The target is a CMP/dCMP-type deaminase domain-containing protein, or possibly one domain of it. The binding site lies at the C-terminal end of the sequence shown, where a helix and two strands are joined by loops.

Target sequence: MTARKTRPSWDEYFIELAQIVKKRSNCLRTAYGALIIKNYRIISTGYNGTPHGIKNCFDGGCERCAKREKGEIKTHEYQESCICIHAEQNAIIQAAYQGSSTKGGTMYSTISPCSSCAKMIINAGIKRFVYEKLHHDEEGIKLLQMAKVEILVK

The starting design is an 88-residue helical minibinder: GDRDELRELLERAKKLLYRVLRVLVQIADDDDDDDEYQERINDIARLIHKILRIIVEAEDTDDDDEFYEKFEEIRKLFKKLLKMLQSR

This is the structural model for those sequences.
Amino acid sequence: MTARKTRPSWDEYFIELAQIVKKRSNCLRTAYGALIIKNYRIISTGYNGTPHGIKNCFDGGCERCAKREKGEIKTHEYQESCICIHAEQNAIIQAAYQGSSTKGGTMYSTISPCSSCAKMIINAGIKRFVYEKLHHDEEGIKLLQMAKVEILVK
Amino acid sequence: GDRDELRELLERAKKLLYRVLRVLVQIADDDDDDDEYQERINDIARLIHKILRIIVEAEDTDDDDEFYEKFEEIRKLFKKLLKMLQSR
């Protein structure tokens, strides 16, 4: 066995951590994870799921997600009735709840942002957004570009 | 002026790049876990983000030499993007 010569880059490392974070998602459909980093330290993490104190999504806590899984509605129908919180939103809220500043930070997410998350990312003072997989339409990415938030794909 | 025409081209380029991103999202289906297909989508998205960043830098500069340098870089990267979009 040869001596170790390389390590993953920081962005590779933190995207892998976001993949681990998503494993706690209670979402019926798809698991997502996010984390916020400053000075190579984790400020907060977030995964998607129902709000605190509400039944898990995969246990029926979100009626819209249950109907979509049964094929009673399509992916884009009744999105405003979904009570599940996005991983990015939960990461920002956890930082706020803990009293930790996100200013100047980097967010790592398993997916590209929706427009609502992009607005929060911008106003949280996050300066870099690194994601693994395109998922939402281009509006979130467009907002990040307008606000000069750096966007990378890993 | 000449620079004004090039700025208009950059605005049209941005609109096109966002539409390509929209198409990429639509073909990237939520339940698809084909790693090779996803890697191709990510390569295209990565190039689009780079082009968009350079467009913003070109729009922000007051230096004509810097503007034309960045415009030429944008042109080269667009050519690369078109080749990637034409391949299977």
């Amino acid at each position: 066995m040869t001596a170790r010569k390389t390590r993953p880059s920081w962005d590779e490392y933190f995207i892998e951590l976001a993949q681990i974070v998503k494993k706690r998602s209670n979402c019926l459909r798809t698991a997502y994870g996010a984390l916020i980093i400053k000075n190579y330290r984790i400020i907060s993490t977030g995964y998607n799921g129902t709000p605190h104190g509400i039944k898990n999504c995969f246990d029926g806590g979100c009626e819209r997600c249950a109907k979509r899984e049964k094929g009673e509605i399509k992916t884009h129908e009744y999105q405003e009735s979904c009570i599940c919180i996005h991983a990015e939103q939960n990461a920002i809220i956890q930082a706020a709840y803990q009293g930790s500043s996100t200013k100047g930070g980097t967010m790592y997410s398993t997916i590209s942002p929706c427009s609502s998350c992009a607005k929060m990312i911008i106003n949280a003072g996050i300066k870099r957004f690194v994601y693994e997989k395109l998922h939402h339409d281009e509006e979130g990415i467009k907002l990040l570009q307008m606000a000069k938030v750096e966007i990378l794909v890993k | 002026g000449d620079r004004d025409e090039l700025r208009e081209l950059l605005e049209r380029a941005k609109k096109l790049l966002y539409r390509v991103l929209r198409v990429l999202v639509q073909i990237a289906d939520d339940d698809d876990d084909d790693d090779e297909y996803q890697e191709r989508i990510n390569d295209i998205a990565r190039l689009i983000h780079k082009i968009l960043r350079i467009i913003v830098e070109a729009e922000d500069t007051d230096d004509d030499d810097e503007f034309y340098e960045k415009f030429e870089e944008i042109r080269k990267l667009f050519k690369k993007l078109l080749k990637m979009l034409q391949s299977r």

Binder helices 1 and 2 face target residues Y131 to K154. Throughout, residues numbered 130 or higher belong to the target, and lower numbers to the binder. All structures and outcomes are computed predictions, not laboratory measurements. Each step modifies the current lead, the best design so far, and is compared with it.

## Step 1: position 14

Problem: How does K14→N, in helix 1, alter the way the binder recognises the target?

Solution: Predicted recognition improves. Neither lysine nor the shorter, neutral asparagine holds a steady target contact here, but the backbone of binder H49 gains a hydrogen bond to target Q145. The benefit may therefore be indirect. N14 is carried forward in the new lead.

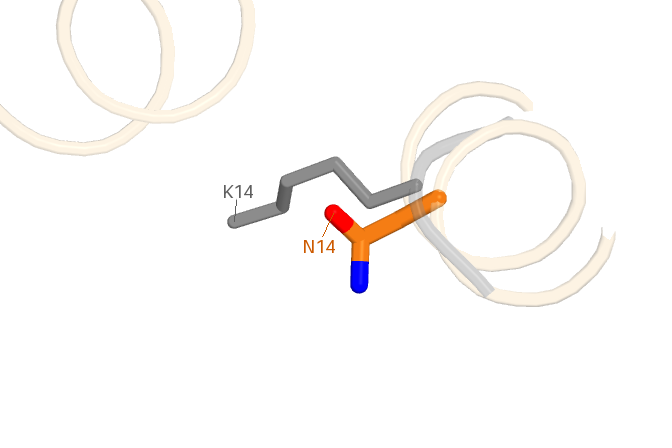
K14→N, with no target residue near enough to draw; close-ups show old side chains in gray, new ones in orange and target residues in blue. Dashes in these pictures mark polar contacts in a single prediction; some don't hold up in repeat predictions, and the text doesn't count them.

## Step 2: positions 39 and 53

Problem: Rank the helix 2 pair E39→L and R53→E against the current lead: which binds more strongly?

Solution: The lead is predicted to bind more strongly. Position 39 makes no steady contact either way. R53 only brushes target Q145, K148, V149 and E150, whereas E53 puts a negative charge near E150, and the H49–Q145 bond disappears. Repulsion is plausible, though the substitutions are not separated.

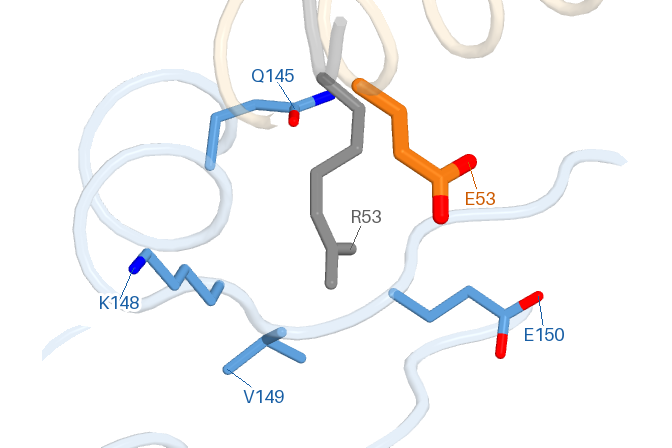
R53→E beside target Q145, K148, V149 and E150.

## Step 3: position 53

Problem: In what direction, if any, would R53→F move binding?

Solution: Downward, in the prediction. Phenylalanine rests against target E150, but the H49–Q145 bond is lost. In this lead, the added packing apparently does not make up for removing arginine.

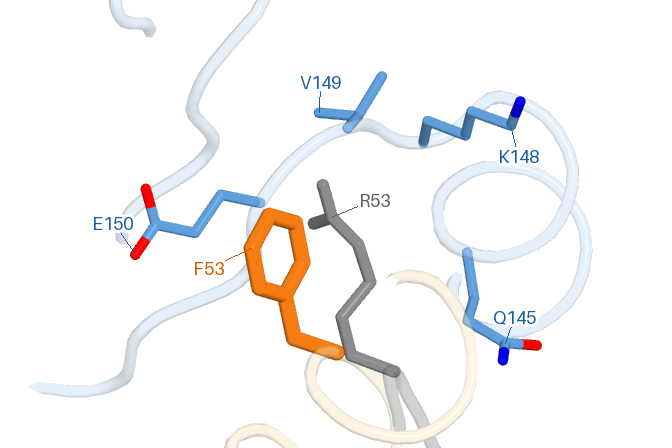
R53→F with target Q145, K148, V149 and E150.

## Step 4: positions 24, 42 and 52

Problem: Do L24→I, N42→Y and L52→N weaken the interaction?

Solution: Yes, the predicted interaction weakens greatly, and the binder cannot be placed reliably. In the lead, L24 lies against target L134 and L52 against Q145, while N42 hydrogen-bonds to the E132 backbone and touches V153. Tyrosine may be too large to replace N42, but any of the three could be responsible.

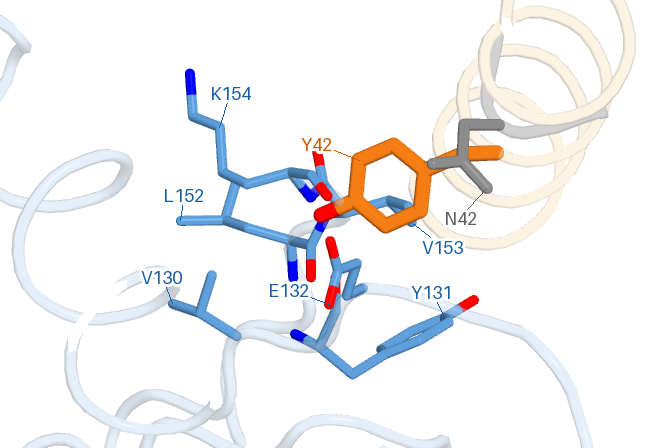
N42→Y laid onto the earlier design's pose, near target Y131, E132 and V153.

## Step 5: positions 18 and 38

Problem: How do Y18→S and Q38→N alter recognition of the target?

Solution: Predicted recognition worsens sharply, leaving no dependable binding arrangement. Y18 in helix 1 covers target E138 and K142, and Q38 in helix 2 leans on K133. Both replacements are shorter and may fail to reach, with serine giving up an entire ring.

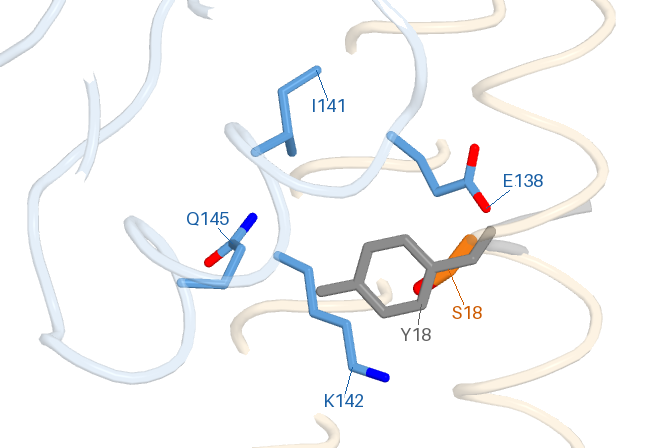
Y18→S laid onto the earlier design's pose, near target E138, I141, K142 and Q145.

## Step 6: position 53

Problem: Rank R53→Q against the current lead: which binds more strongly?

Solution: The lead appears stronger in the prediction. Neutral glutamine grazes only target Q145. Binder L52 gains a backbone hydrogen bond to Q145 and V56 settles against it, but the H49–Q145 bond and V25's contact with H135 are lost. Arginine's reach or charge may help this lead despite its light touch.

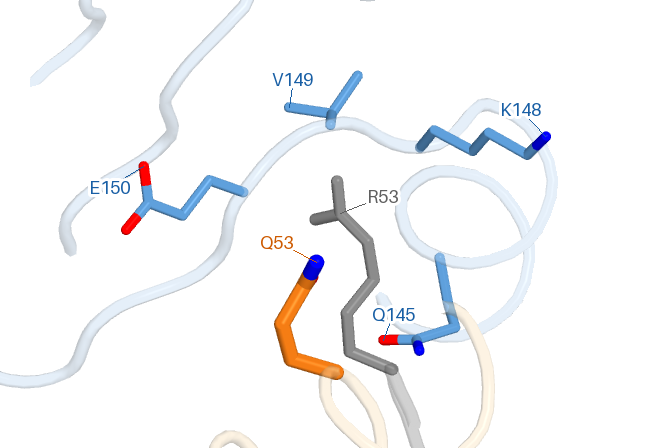
R53→Q near target Q145, K148, V149 and E150.

## Step 7: position 45

Problem: In what direction, if any, would A45→S, in helix 2, move binding?

Solution: Steeply downward, as modelled. Both side chains just skim target Y131, L134 and V153, and the H49–Q145 bond goes. These contacts hardly explain so large a drop. One inference is that a hydroxyl is costly beside this nonpolar patch; serine also favors helices less than alanine does.

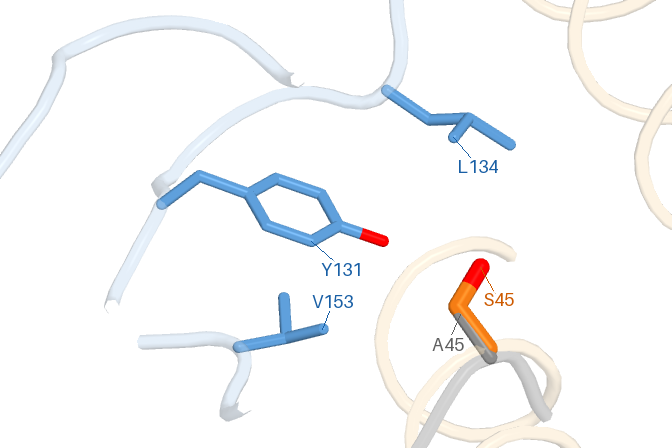
A45→S facing target Y131, L134 and V153.

## Step 8: positions 52 and 60

Problem: Do L52→G and D60→G, both in helix 2, weaken the interaction?

Solution: No, the predicted interaction is essentially unaffected. L52's packing on target Q145 gives way to a backbone hydrogen bond from G52, while D60's salt bridge to K148 and the H49–Q145 bond vanish. Binder N14 and Y18 now hydrogen-bond to Q145, and Y18 also packs against it, perhaps offsetting the losses. The lead stays.

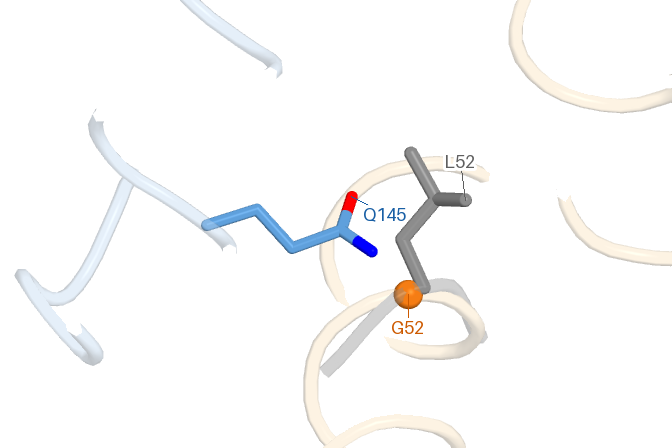
L52→G beside target Q145.

## Step 9: positions 22, 33 and 52

Problem: How do R22→I, D33→L and L52→Y alter recognition of the target?

Solution: Predicted recognition is much worse, with no trustworthy placement of the binder. In the lead, R22 of helix 1 lies against target E138, loop residue D33 has no steady contact, and L52 meets Q145. Losing a positive charge beside E138 or crowding Q145 with a ring could each contribute.

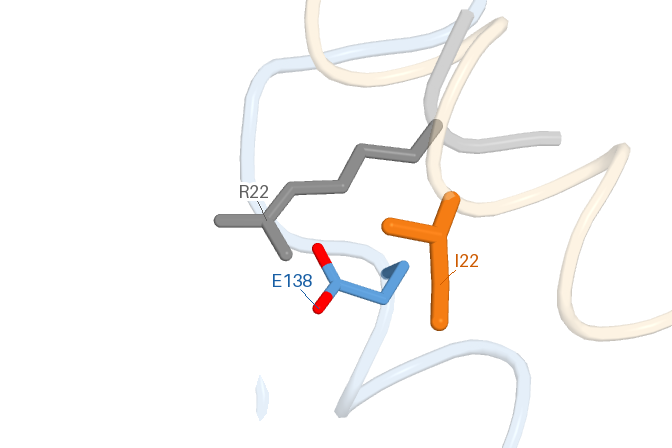
R22→I at target E138.

## Step 10: positions 22, 29 and 60

Problem: Rank R22→N, D29→S and D60→W together against the current lead: which binds more strongly?

Solution: The lead is predicted to be far stronger, and the variant's position is uncertain. The substitutions remove the charges facing target E138 (R22) and K148 (D60), and alter D29, which lightly touches L134 and H135. Both R22 replacements fare badly, but neither is tested alone.

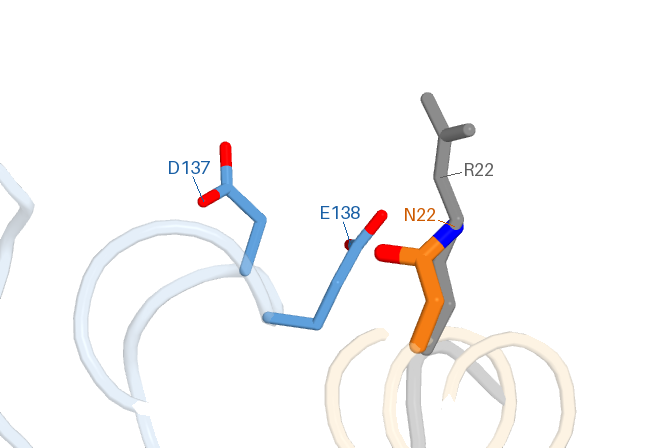
R22→N near target D137 and E138.

## Step 11: positions 53 and 74

Problem: In what direction, if any, would R53→Y and I74→V move binding?

Solution: The predicted direction is downward. Tyrosine lies against target E150, while the V25–H135 contact and H49–Q145 bond drop out. Position 74, in helix 3, has no steady target contact before or after. The resemblance to step 3 suggests that position 53 is responsible.

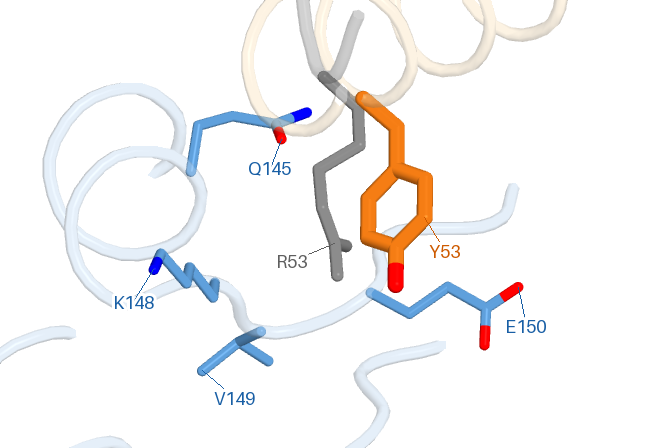
R53→Y alongside target Q145, K148, V149 and E150.

## Step 12: positions 29 and 53

Problem: Do D29→K and R53→F weaken the interaction?

Solution: Yes, they are predicted to weaken it. D29 brushes target L134 and H135, and K29 only H135. F53 again meets E150, and the H49–Q145 bond is lost. Reversing the charge at 29 does not rescue the decline seen with F53 alone.

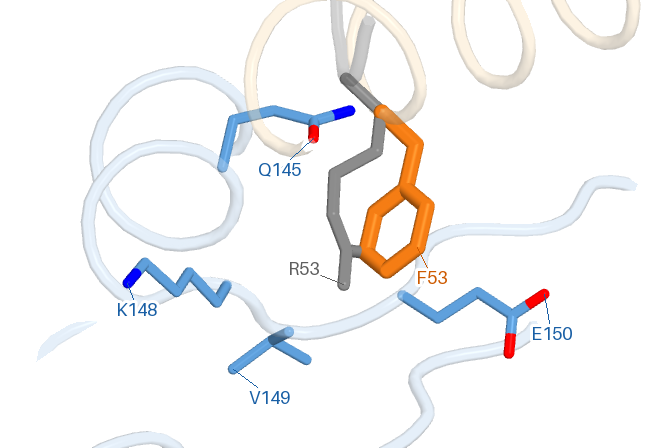
R53→F next to target Q145, K148, V149 and E150.

## Step 13: positions 25, 57 and 74

Problem: How do V25→I, E57→N and I74→V alter recognition of the target?

Solution: Recognition is predicted to improve. V25, in helix 1, touches target L134, H135 and H136; the larger isoleucine contacts L134, H135, D137 and E138. Binder D29 also gains a hydrogen bond to H135. Positions 57 and 74 make no steady target contact either way. A fuller fit against the target loop is plausible, but no substitution is isolated. All three enter the lead.

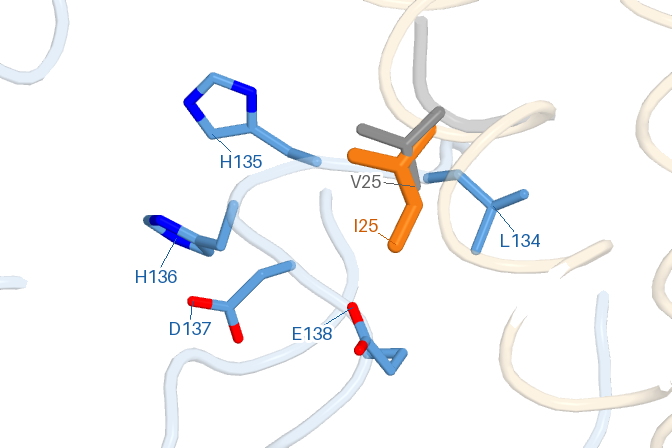
V25→I against target L134, H135, H136, D137 and E138.

## Step 14: position 29

Problem: Rank D29→K against the current lead: which binds more strongly?

Solution: Neither; they look equivalent in the prediction. Lysine trades aspartate's hydrogen bond to target H135 for packing against it, while the L24–L134 and I25–H135 contacts lapse. That hydrogen bond seems replaceable, and the lead keeps D29.

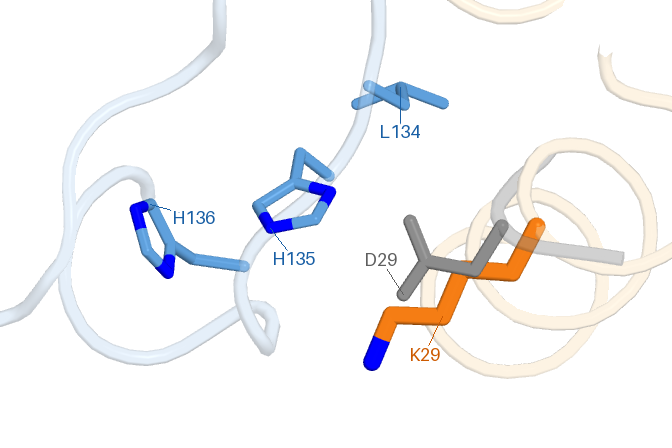
D29→K by target L134, H135 and H136.

## Step 15: positions 18 and 60

Problem: In what direction, if any, would Y18→W and D60→Y move binding?

Solution: Far downward, by prediction. Tryptophan adds target I141 and Q145 to tyrosine's contacts with E138 and K142, and Y60 packs against K148 in place of the salt bridge. However, the L24–L134, I25–H135 and L52–Q145 contacts are lost. Either bulkier ring may disturb the fit elsewhere.

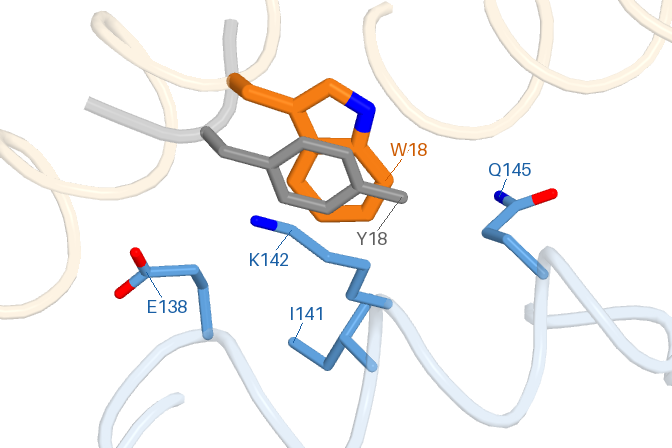
Y18→W over target E138, I141, K142 and Q145.

## Step 16: positions 46 and 53

Problem: Do R46→H and R53→F, both in helix 2, weaken the interaction?

Solution: No, the predicted interaction tightens. H46 packs against target V153, replacing arginine's hydrogen bond to its backbone. Where R53 grazed Q145 and E150, F53 lies across K148, V149 and E150. Binder N14 and Y18 gain hydrogen bonds to Q145, with Y18 packing there too, although the L24–L134 and I25–H135 contacts go.

F53 met only E150 in steps 3 and 12, so its value seems to depend on the surrounding design, whether H46 or the step 13 substitutions. Both H46 and F53 are carried forward.

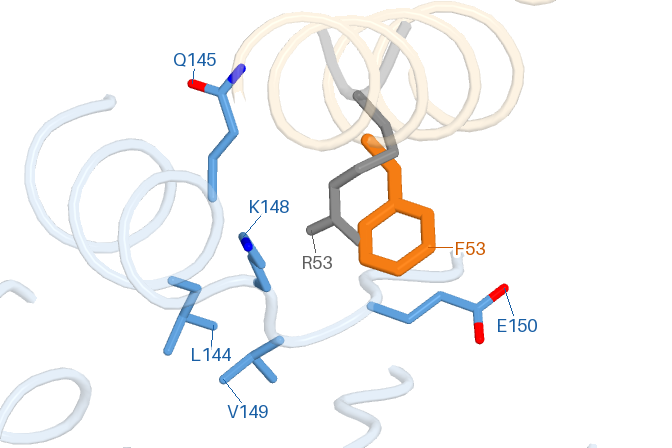
R53→F among target L144, Q145, K148, V149 and E150.

## Step 17: positions 18, 32 and 46

Problem: How do Y18→F, D32→P and H46→R alter recognition of the target?

Solution: Predicted recognition is about the same. F18 gives up the hydrogen bond to target Q145 but still covers E138, K142 and Q145, and adds I141. In the binder loop, P32 only grazes K133, where D32 formed a salt bridge. R46 regains its bond to the V153 backbone, and binder R22 is no longer near the like-charged K142. Gains and losses may cancel, but F53 does not appear to require H46. The lead is retained.

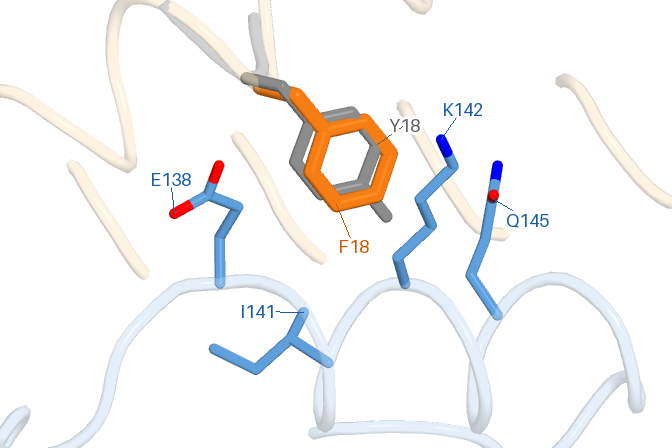
Y18→F with target E138, I141, K142 and Q145.

## Step 18: positions 21 and 56

Problem: Rank L21→N and V56→I together against the current lead: which binds more strongly?

Solution: The lead is predicted to be much stronger, and the variant finds no convincing placement. L21, in helix 1, nestles against target L134 and I141, while V56, in helix 2, meets Q145 and K148. A polar asparagine between two nonpolar residues is the likelier cause, though isoleucine could also crowd its site.

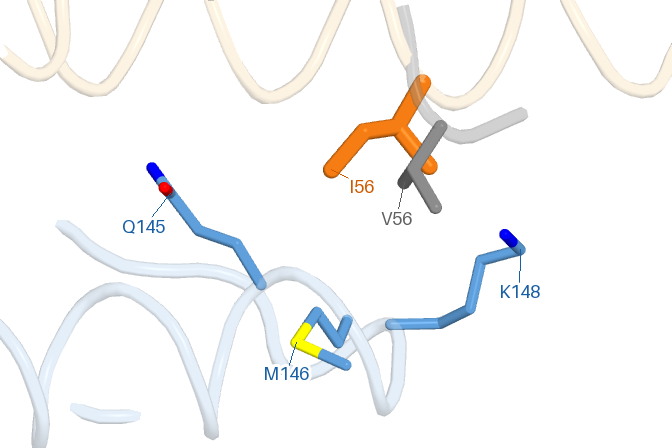
V56→I near target Q145, M146 and K148.

## What this target wants

The best design comes from step 16 and carries K14→N, V25→I, R46→H, R53→F, E57→N and I74→V. It is predicted to bind far better than the start, with a confidently modelled interface.

Final sequence: GDRDELRELLERANKLLYRVLRVLIQIADDDDDDDEYQERINDIAHLIHKILFIIVNAEDTDDDDEFYEKFEEVRKLFKKLLKMLQSR

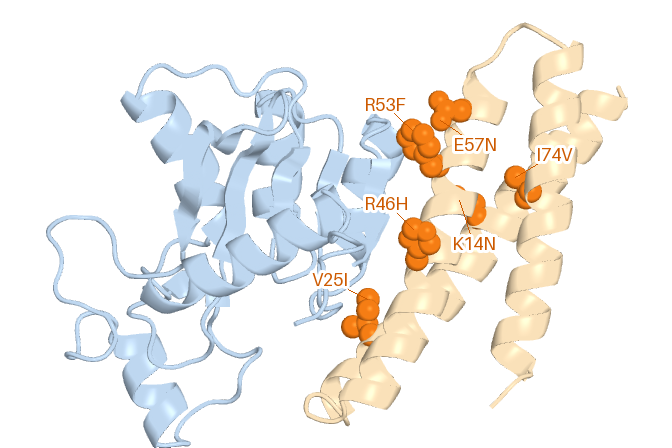
The final complex, with the target pale blue, the binder pale orange and side chains that differ from the start as orange spheres.

The predictions favor a nonpolar center: binder L21 against target L134 and I141, I25 along the L134–E138 stretch, and a small alanine at 45. Beside these, H49 packs against Y131, I141 and I151 and hydrogen-bonds to Y131, though it is never varied. Position 18 suits a tyrosine or phenylalanine ring over E138 and K142. Target Q145 takes hydrogen bonds from N14, Y18 and the L52 backbone, with V56 packed alongside.

Around the edge, the favored design pairs R22 with target E138, D32 with K133 and D60 with K148, and bonds N42 to the E132 backbone. The last two salt bridges can be lost when other substitutions accompany the change. Position 29 accepts aspartate or lysine, and 46 appears to accept histidine or arginine. At 53, arginine is preferred in the earlier lead, while phenylalanine is favored in a setting where it spans K148 to E150.

The clearest substitution to avoid is serine at 45. On evidence from combined substitutions, the predictions also discourage a polar residue at 21, serine or tryptophan at 18, loss of R22, a negative charge at 53, and large rings at 42, 52 or 60.